# Shaping a Minibinder for 7,8-Dihydroneopterin Aldolase

Our starting design is a 66-residue minibinder that lays two helices against 7,8-dihydroneopterin aldolase from Flavobacteriales. All structures and binding effects here come from computation, not from measurement.

Target sequence: MGKLHLQNIKIFAYHGCMQVEEMIGSFYEVNLIVKADLSKVSNTDNIKDTVNYVELNKIIHEQMAIVSKTIEHVGNRILNEIGKVLSDVKWAEISISKINPPVEGDMEKFTVILERAYKS

Starting binder: GKEEQRKLERIVREMKGLRKQSMRILAASPIPSEKDFEELRVRHEEFLRLYREYKRRLARVRRENQ

The predicted pose of the binder on its target:
Amino acid sequence: MGKLHLQNIKIFAYHGCMQVEEMIGSFYEVNLIVKADLSKVSNTDNIKDTVNYVELNKIIHEQMAIVSKTIEHVGNRILNEIGKVLSDVKWAEISISKINPPVEGDMEKFTVILERAYKS
Amino acid sequence: GKEEQRKLERIVREMKGLRKQSMRILAASPIPSEKDFEELRVRHEEFLRLYREYKRRLARVRRENQ
């Protein structure tokens, strides 16, 4: 079992439940870790034996473009879609950070981390 | 007063226009280009500037009406 890590995917979106969030939008940073059996592609050098990170990136962008009240809900949709489309993925962890959230004080980011084990 | 109310309404229209432009960028491609991100950043910064001005003017109007 090996890991693939999609790092620091930059996205602009209008998620949030506060009116200011819906109007102004926010920058987001998304990180995804997936676990899959990489032993075959490591030995065969065959693209068909690997988990397609281009498709993972597409799922992330498509789901982040659907406006939601909570980033937890967006994270859940991403994990659901991964399970539907990429059956070789056995486990995933999504991290979604809202950059400079509109709170009092100086908070650099607010991060939600969700994980999912997939049944094969 | 009445002139200040009109200034508040103009600021709201400008903010709505910036938001509409940003939404067009996002709708045009599922994965925005580096240039698209720069345009989003510029419009986001302008939106924040107008929002801060709107809040300052609104607070002033409320104090004067008390």
């Amino acid at each position: 079992m090996g890991k693939l890590h999609l790092q620091n995917i930059k996205i602009f979106a209008y998620h949030g439940c506060m009116q200011v969030e819906e109007m102004i939008g926010s920058f987001y940073e998304v990180n995804l870790i997936v676990k899959a059996d990489l032993s075959k592609v490591s030995n065969t050098d065959n693209i068909k034996d690997t988990v397609n990170y281009v498709e993972l990136n597409k799922i992330i962008h498509e789901q982040m473009a659907i406006v939601s009240k909570t980033i937890e809900h967006v994270g859940n949709r991403i994990l659901n879609e991964i399970g539907k489309v990429l059956s070789d993925v056995k486990w995933a962890e999504i991290s979604i950070s809202k950059i400079n959230p509109p709170v009092e004080g100086d908070m650099e980011k607010f991060t939600v981390i969700l994980e999912r084990a997939y049944k094969s | 007063g009445k002139e200040e109310q009109r200034k508040l309404e103009r600021i709201v229209r400008e903010m709505k226009g910036l938001r509409k432009q940003s939404m067009r960028i996002l709708a045009a491609s599922p994965i925005p280009s580096e240039k698209d991100f720069e345009e989003l950043r510029v419009r986001h910064e302008e939106f924040l500037r107008l929002y801060r001005e709107y809040k300052r003017r609104l607070a002033r109007v409320r104090r004067e009406n008390q």

From the binder's first helix, R19, M23 and L26 gather around the target's loop residue Y14. On its second helix, F37, L40, R41 and H44 cover a strand surface that includes target K10, F12 and F27, while F47, L48 and Y51 meet a short target helix bearing V20, M23 and I24. Binder I31, in the connecting loop, touches target H61.

Each step makes swaps in the binder and is judged against the parent sequence, the best design so far.

## 1. R19N+M23Q

Is it true that R19N+M23Q would leave binding unaffected? No, binding is predicted to drop. Binder R19 lies along target Y14 and M23 and hydrogen-bonds to the backbone of target E22 and M23. The shorter asparagine keeps the M23 bond and adds one to Y14, but loses the E22 bond and the packing. Binder Q23 still meets Y14, with a more polar side chain. Reduced nonpolar cover may be the cost, from either swap.

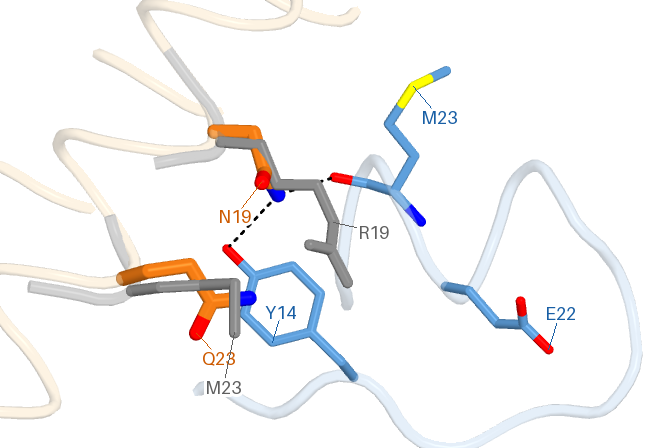
R19N+M23Q beside target Y14, E22 and M23, with old side chains gray, new ones orange and target residues blue. Dashes in these pictures mark polar contacts in a single prediction; the discussion ignores those that don't recur across predictions.

## 2. F37R+L40Q

True or false: with F37R+L40Q, the binder no longer binds as well as the parent sequence. True, predicted binding is far weaker. Binder F37 rests on target K10, I11 and F27, and binder L40 on target F12, but the variant finds no reliable placement. Polar groups probably suit this largely greasy surface poorly, and arginine could repel target K10.

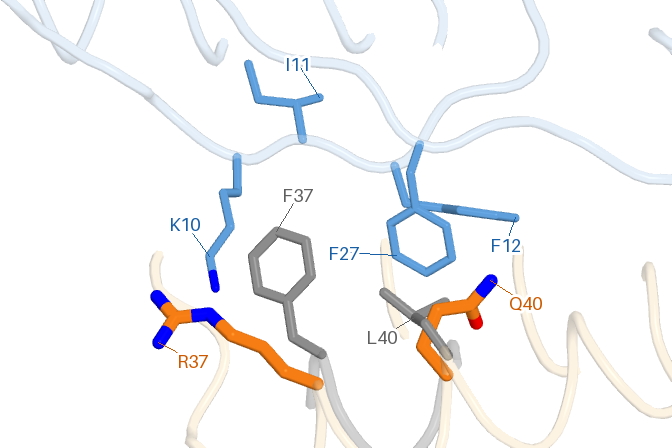
F37R+L40Q laid onto the parent's pose, with target K10, I11, F12 and F27.

## 3. R19Q+L40F

Is R19Q+L40F an upgrade or a downgrade for binding? A large downgrade, in the prediction. No convincing complex emerges, so the new contacts are unknown. Glutamine lacks arginine's reach toward the target backbone, and phenylalanine may crowd target F12 where leucine fits.

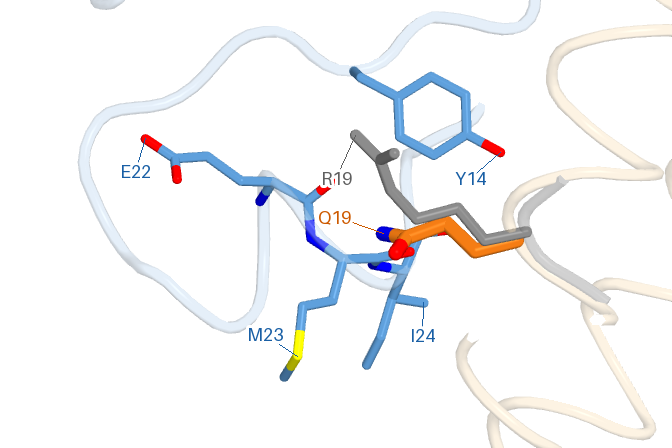
R19Q laid onto the parent's pose, with target Y14, E22, M23 and I24.

## 4. R19K+L40M

Is the R19K+L40M variant a stronger binder? No, it is modelled as weaker, and its position on the target is uncertain. Lysine keeps the charge but lacks arginine's broad hydrogen-bonding head, while methionine offers target F12 a floppier partner than leucine. Either conservative change could be responsible.

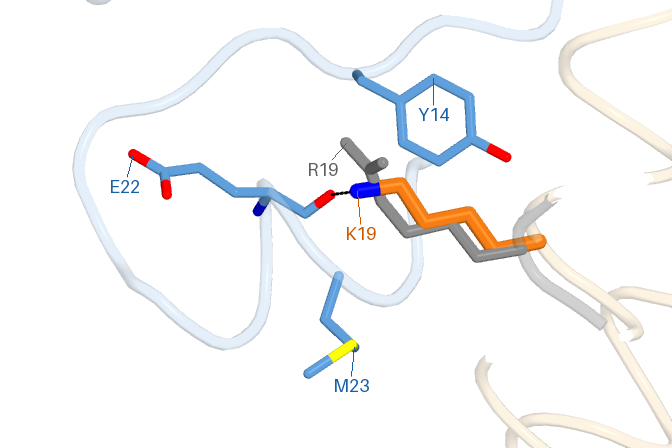
R19K near target Y14, E22 and M23.

## 5. F37H+L40M

Would F37H+L40M leave binding as it is? No, computed binding falls sharply, and no dependable pose remains. Histidine keeps a ring at binder position 37, but a more polar one. Since L40M also appears in step 4, the steeper fall suggests that the surface around target K10 and F27 takes poorly to that polarity.

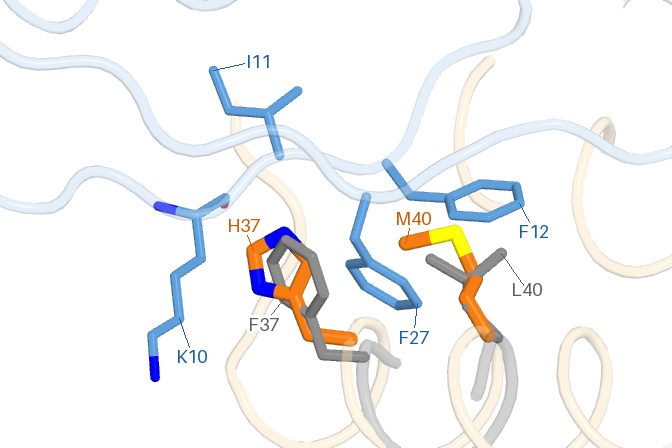
F37H+L40M near target K10, I11, F12 and F27.

## 6. S22P+L40F

True or false: S22P+L40F binds less well than the parent sequence. True, and by a wide predicted margin. Binder S22 only grazes target Y14, but proline lacks a backbone NH and could distort the first helix. The bulkier ring facing target F12 is also suspect, and without a trustworthy pose we cannot choose between them.

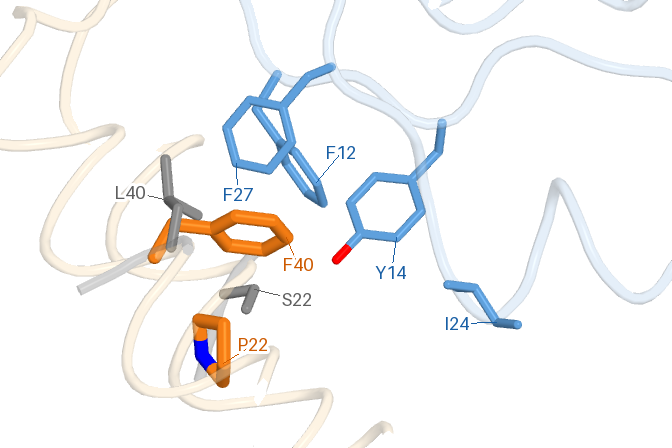
S22P+L40F laid onto the parent's pose, with target F12, Y14, I24 and F27.

## 7. R19K+Y51Q

For binding, is R19K+Y51Q an upgrade or a downgrade? A predicted downgrade. Binder K19 still lies against target Y14 and M23 and bonds to the E22 backbone, but the bond to M23 disappears. Binder Y51 covers target V20 and I24, which glutamine scarcely reaches. Each swap gives something up, and both may contribute.

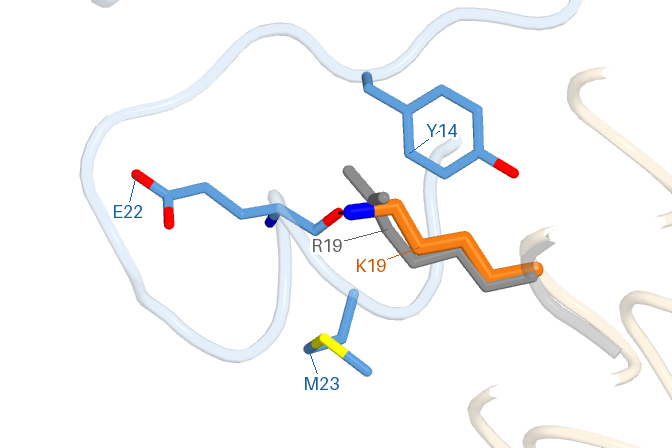
R19K beside target Y14, E22 and M23.

## 8. H44Q+Y51Q

Does H44Q+Y51Q make a stronger binder? No, the expected binding is weaker, with no settled pose. Binder H44 nestles among target F12, I24 and F27 while hydrogen-bonding to the I24 backbone. Glutamine can form hydrogen bonds but offers no flat ring. That may matter, although Y51Q also belongs to the weaker variant in step 7.

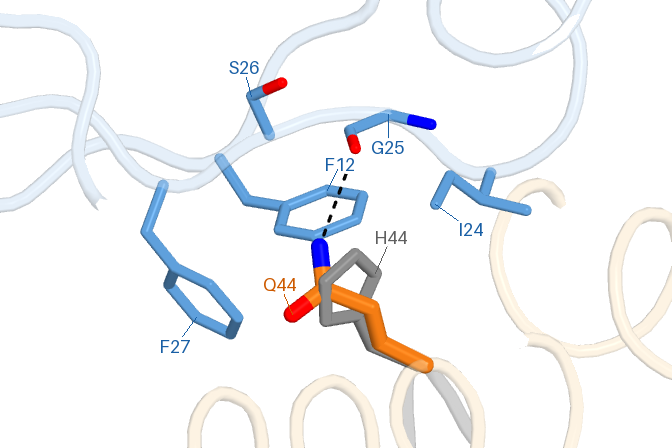
H44Q near target F12, I24, G25, S26 and F27.

## 9. S22A

Is it true that S22A would leave binding unaffected? No, predicted binding drops steeply, and the binder cannot be placed with confidence. Only a hydroxyl is removed, and alanine usually suits helices. The serine's faint contact with target Y14 does not explain the result.

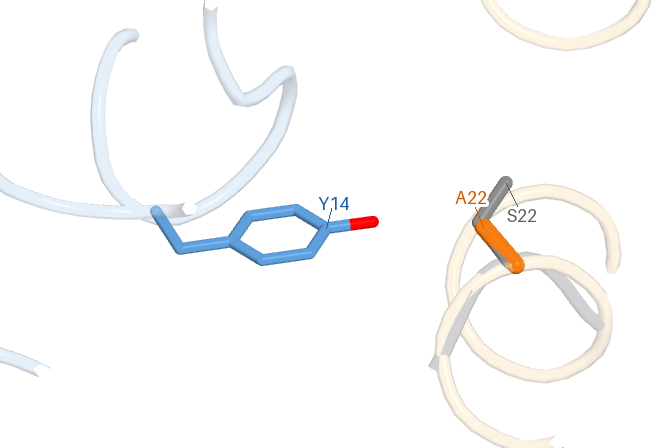
S22A laid onto the parent's pose, with target Y14.

## 10. I31R+H44F

True or false: with I31R+H44F, the binder falls behind the parent sequence. True, far behind in modelled binding, and its pose is unresolved. Arginine puts a long, charged chain where isoleucine touches target H61. Phenylalanine keeps a ring at binder position 44 but cannot make histidine's hydrogen bond to the target backbone. Both are plausible costs.

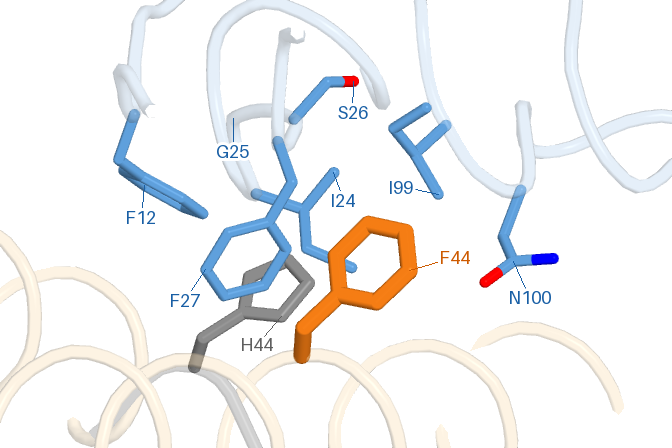
H44F near target F12, I24, G25, S26, F27, I99 and N100.

## 11. M23R+H44F

Is M23R+H44F an upgrade or a downgrade? A downgrade in computed binding, again without a reliable pose. A charged group replaces the nonpolar methionine beside target Y14, and binder position 44 loses its hydrogen bond. That position may need a ring and a polar group together, though it is never changed alone.

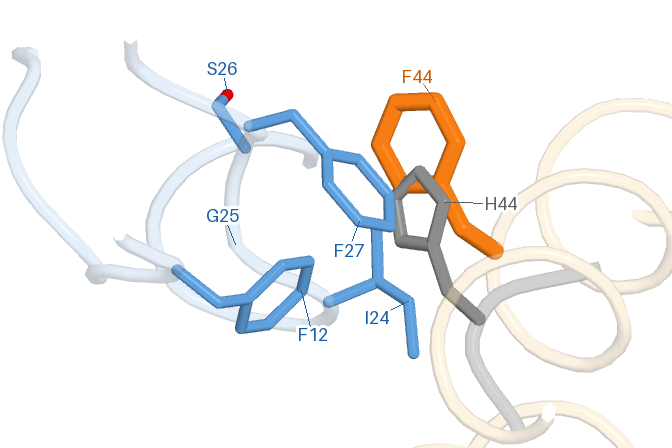
H44F near target F12, I24, G25, S26 and F27.

## 12. F47Y

Is the F47Y variant a stronger binder? No, it is predicted to be weaker. Tyrosine touches target M23 and I24 just as phenylalanine does, so the contacts offer little explanation. Perhaps the added hydroxyl, which gains no hydrogen bond to the target, brings unwelcome bulk and polarity.

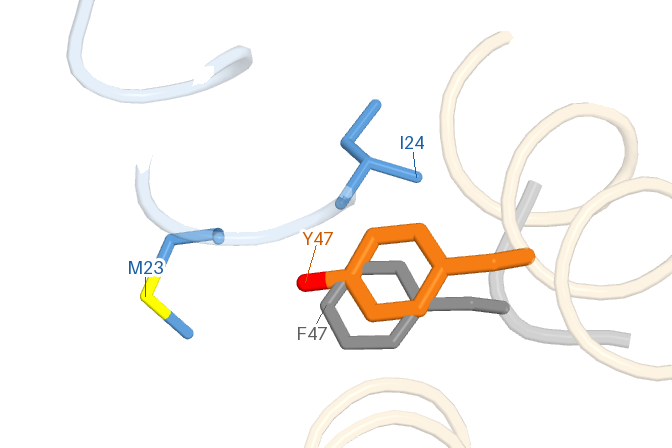
F47Y beside target M23 and I24.

## 13. M23L+F37L

Would M23L+F37L leave binding unchanged? No, predicted binding rises greatly, and this variant becomes the parent sequence. Binder L23 keeps methionine's contact with target Y14. Binder L37 still meets target K10 but gives up I11 and F27, so added contacts do not explain the gain. Leucine is nonpolar and favors helices, and may seat better than either the original residues or the polar replacements. The credit belongs to the pair.

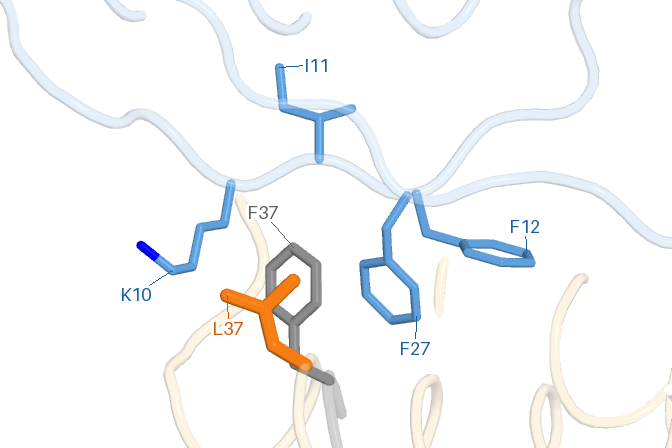
F37L near target K10, I11, F12 and F27.

## 14. I31F

True or false: with I31F, the binder no longer matches the new parent sequence. True, its expected binding is weaker. Phenylalanine keeps the contact with target H61 and adds target K58, so a wider footprint is no guarantee of improvement. The binder's loop may simply accommodate compact isoleucine more easily.

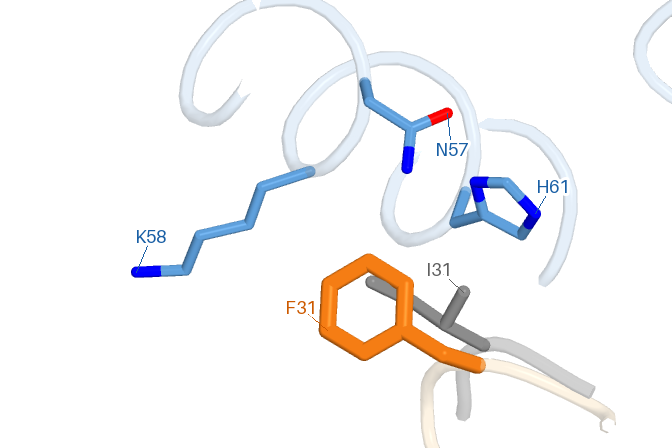
I31F near target N57, K58 and H61.

## 15. F47A

Is F47A an upgrade or a downgrade for binding? A predicted upgrade, and it joins M23L+F37L in the parent sequence. Binder A47 retains target I24 and releases target M23, which binder M15 now touches. Meanwhile, binder R19 loses its bond to the target M23 backbone, and binder Y51 leaves target I24. With tyrosine worse and alanine better, a reasonable inference is that a ring crowds this spot and its removal lets the helices settle.

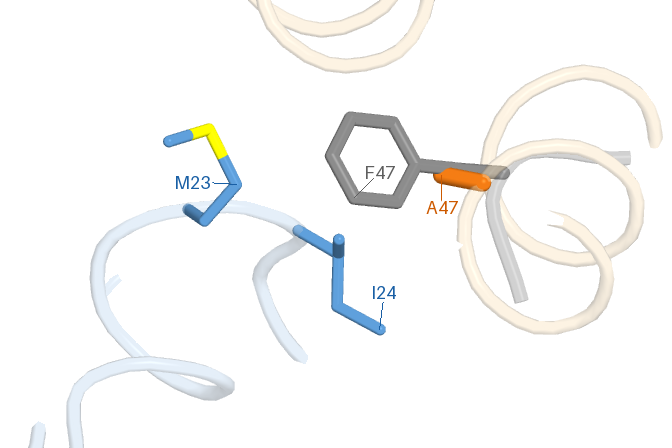
F47A beside target M23 and I24.

## 16. G17D+E39A

Does G17D+E39A give a stronger binder? No, it is predicted to bind about as well, and the parent sequence stays. Neither binder position keeps steady contact with the target before or after, which probably explains the indifference.

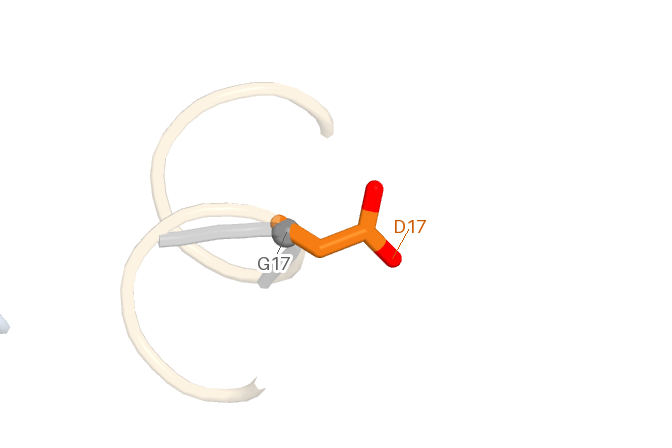
G17D, with no target residue close enough to be drawn.

## The resulting design

The best design carries M23L+F37L+F47A. It is predicted to bind far better than the start, with a confidently modelled interface.

Final binder: GKEEQRKLERIVREMKGLRKQSLRILAASPIPSEKDLEELRVRHEEALRLYREYKRRLARVRRENQ

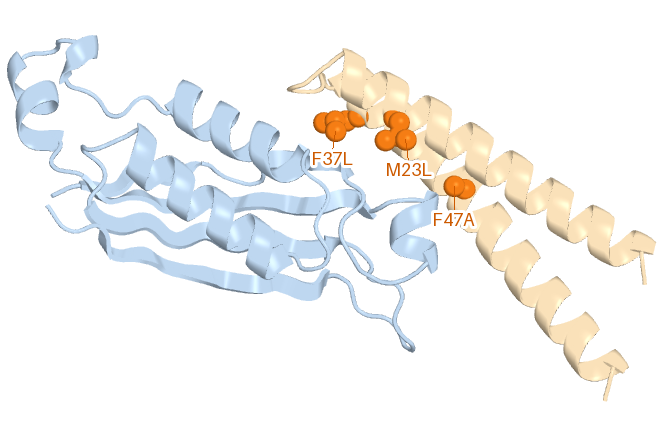
The whole final complex, with the target pale blue, the binder pale orange and side chains that differ from the start as orange spheres.

## What this target wants

The predictions favor nonpolar side chains of moderate size along the strand surface: binder L37 against target K10, and L40 against target F12. Binder R41 meets target F27, and H44 supplies both a ring among target F12, I24 and F27 and a backbone hydrogen bond, now to target G25.

Around target Y14, they favor binder L23 and a long R19 that also reaches the target E22 backbone. Along the short target helix, they favor a small residue at binder position 47, with binder M15 and K16 covering target M23, L48 on target I24, and Y51 on target V20. Compact I31 suits target H61.

The predictions discourage rings at binder positions 31 and 47 and the loss of S22. They also lean against polar replacements at binder positions 23, 37, 40 and 51 and against replacing R19, L40 or H44, though that evidence comes only from paired swaps.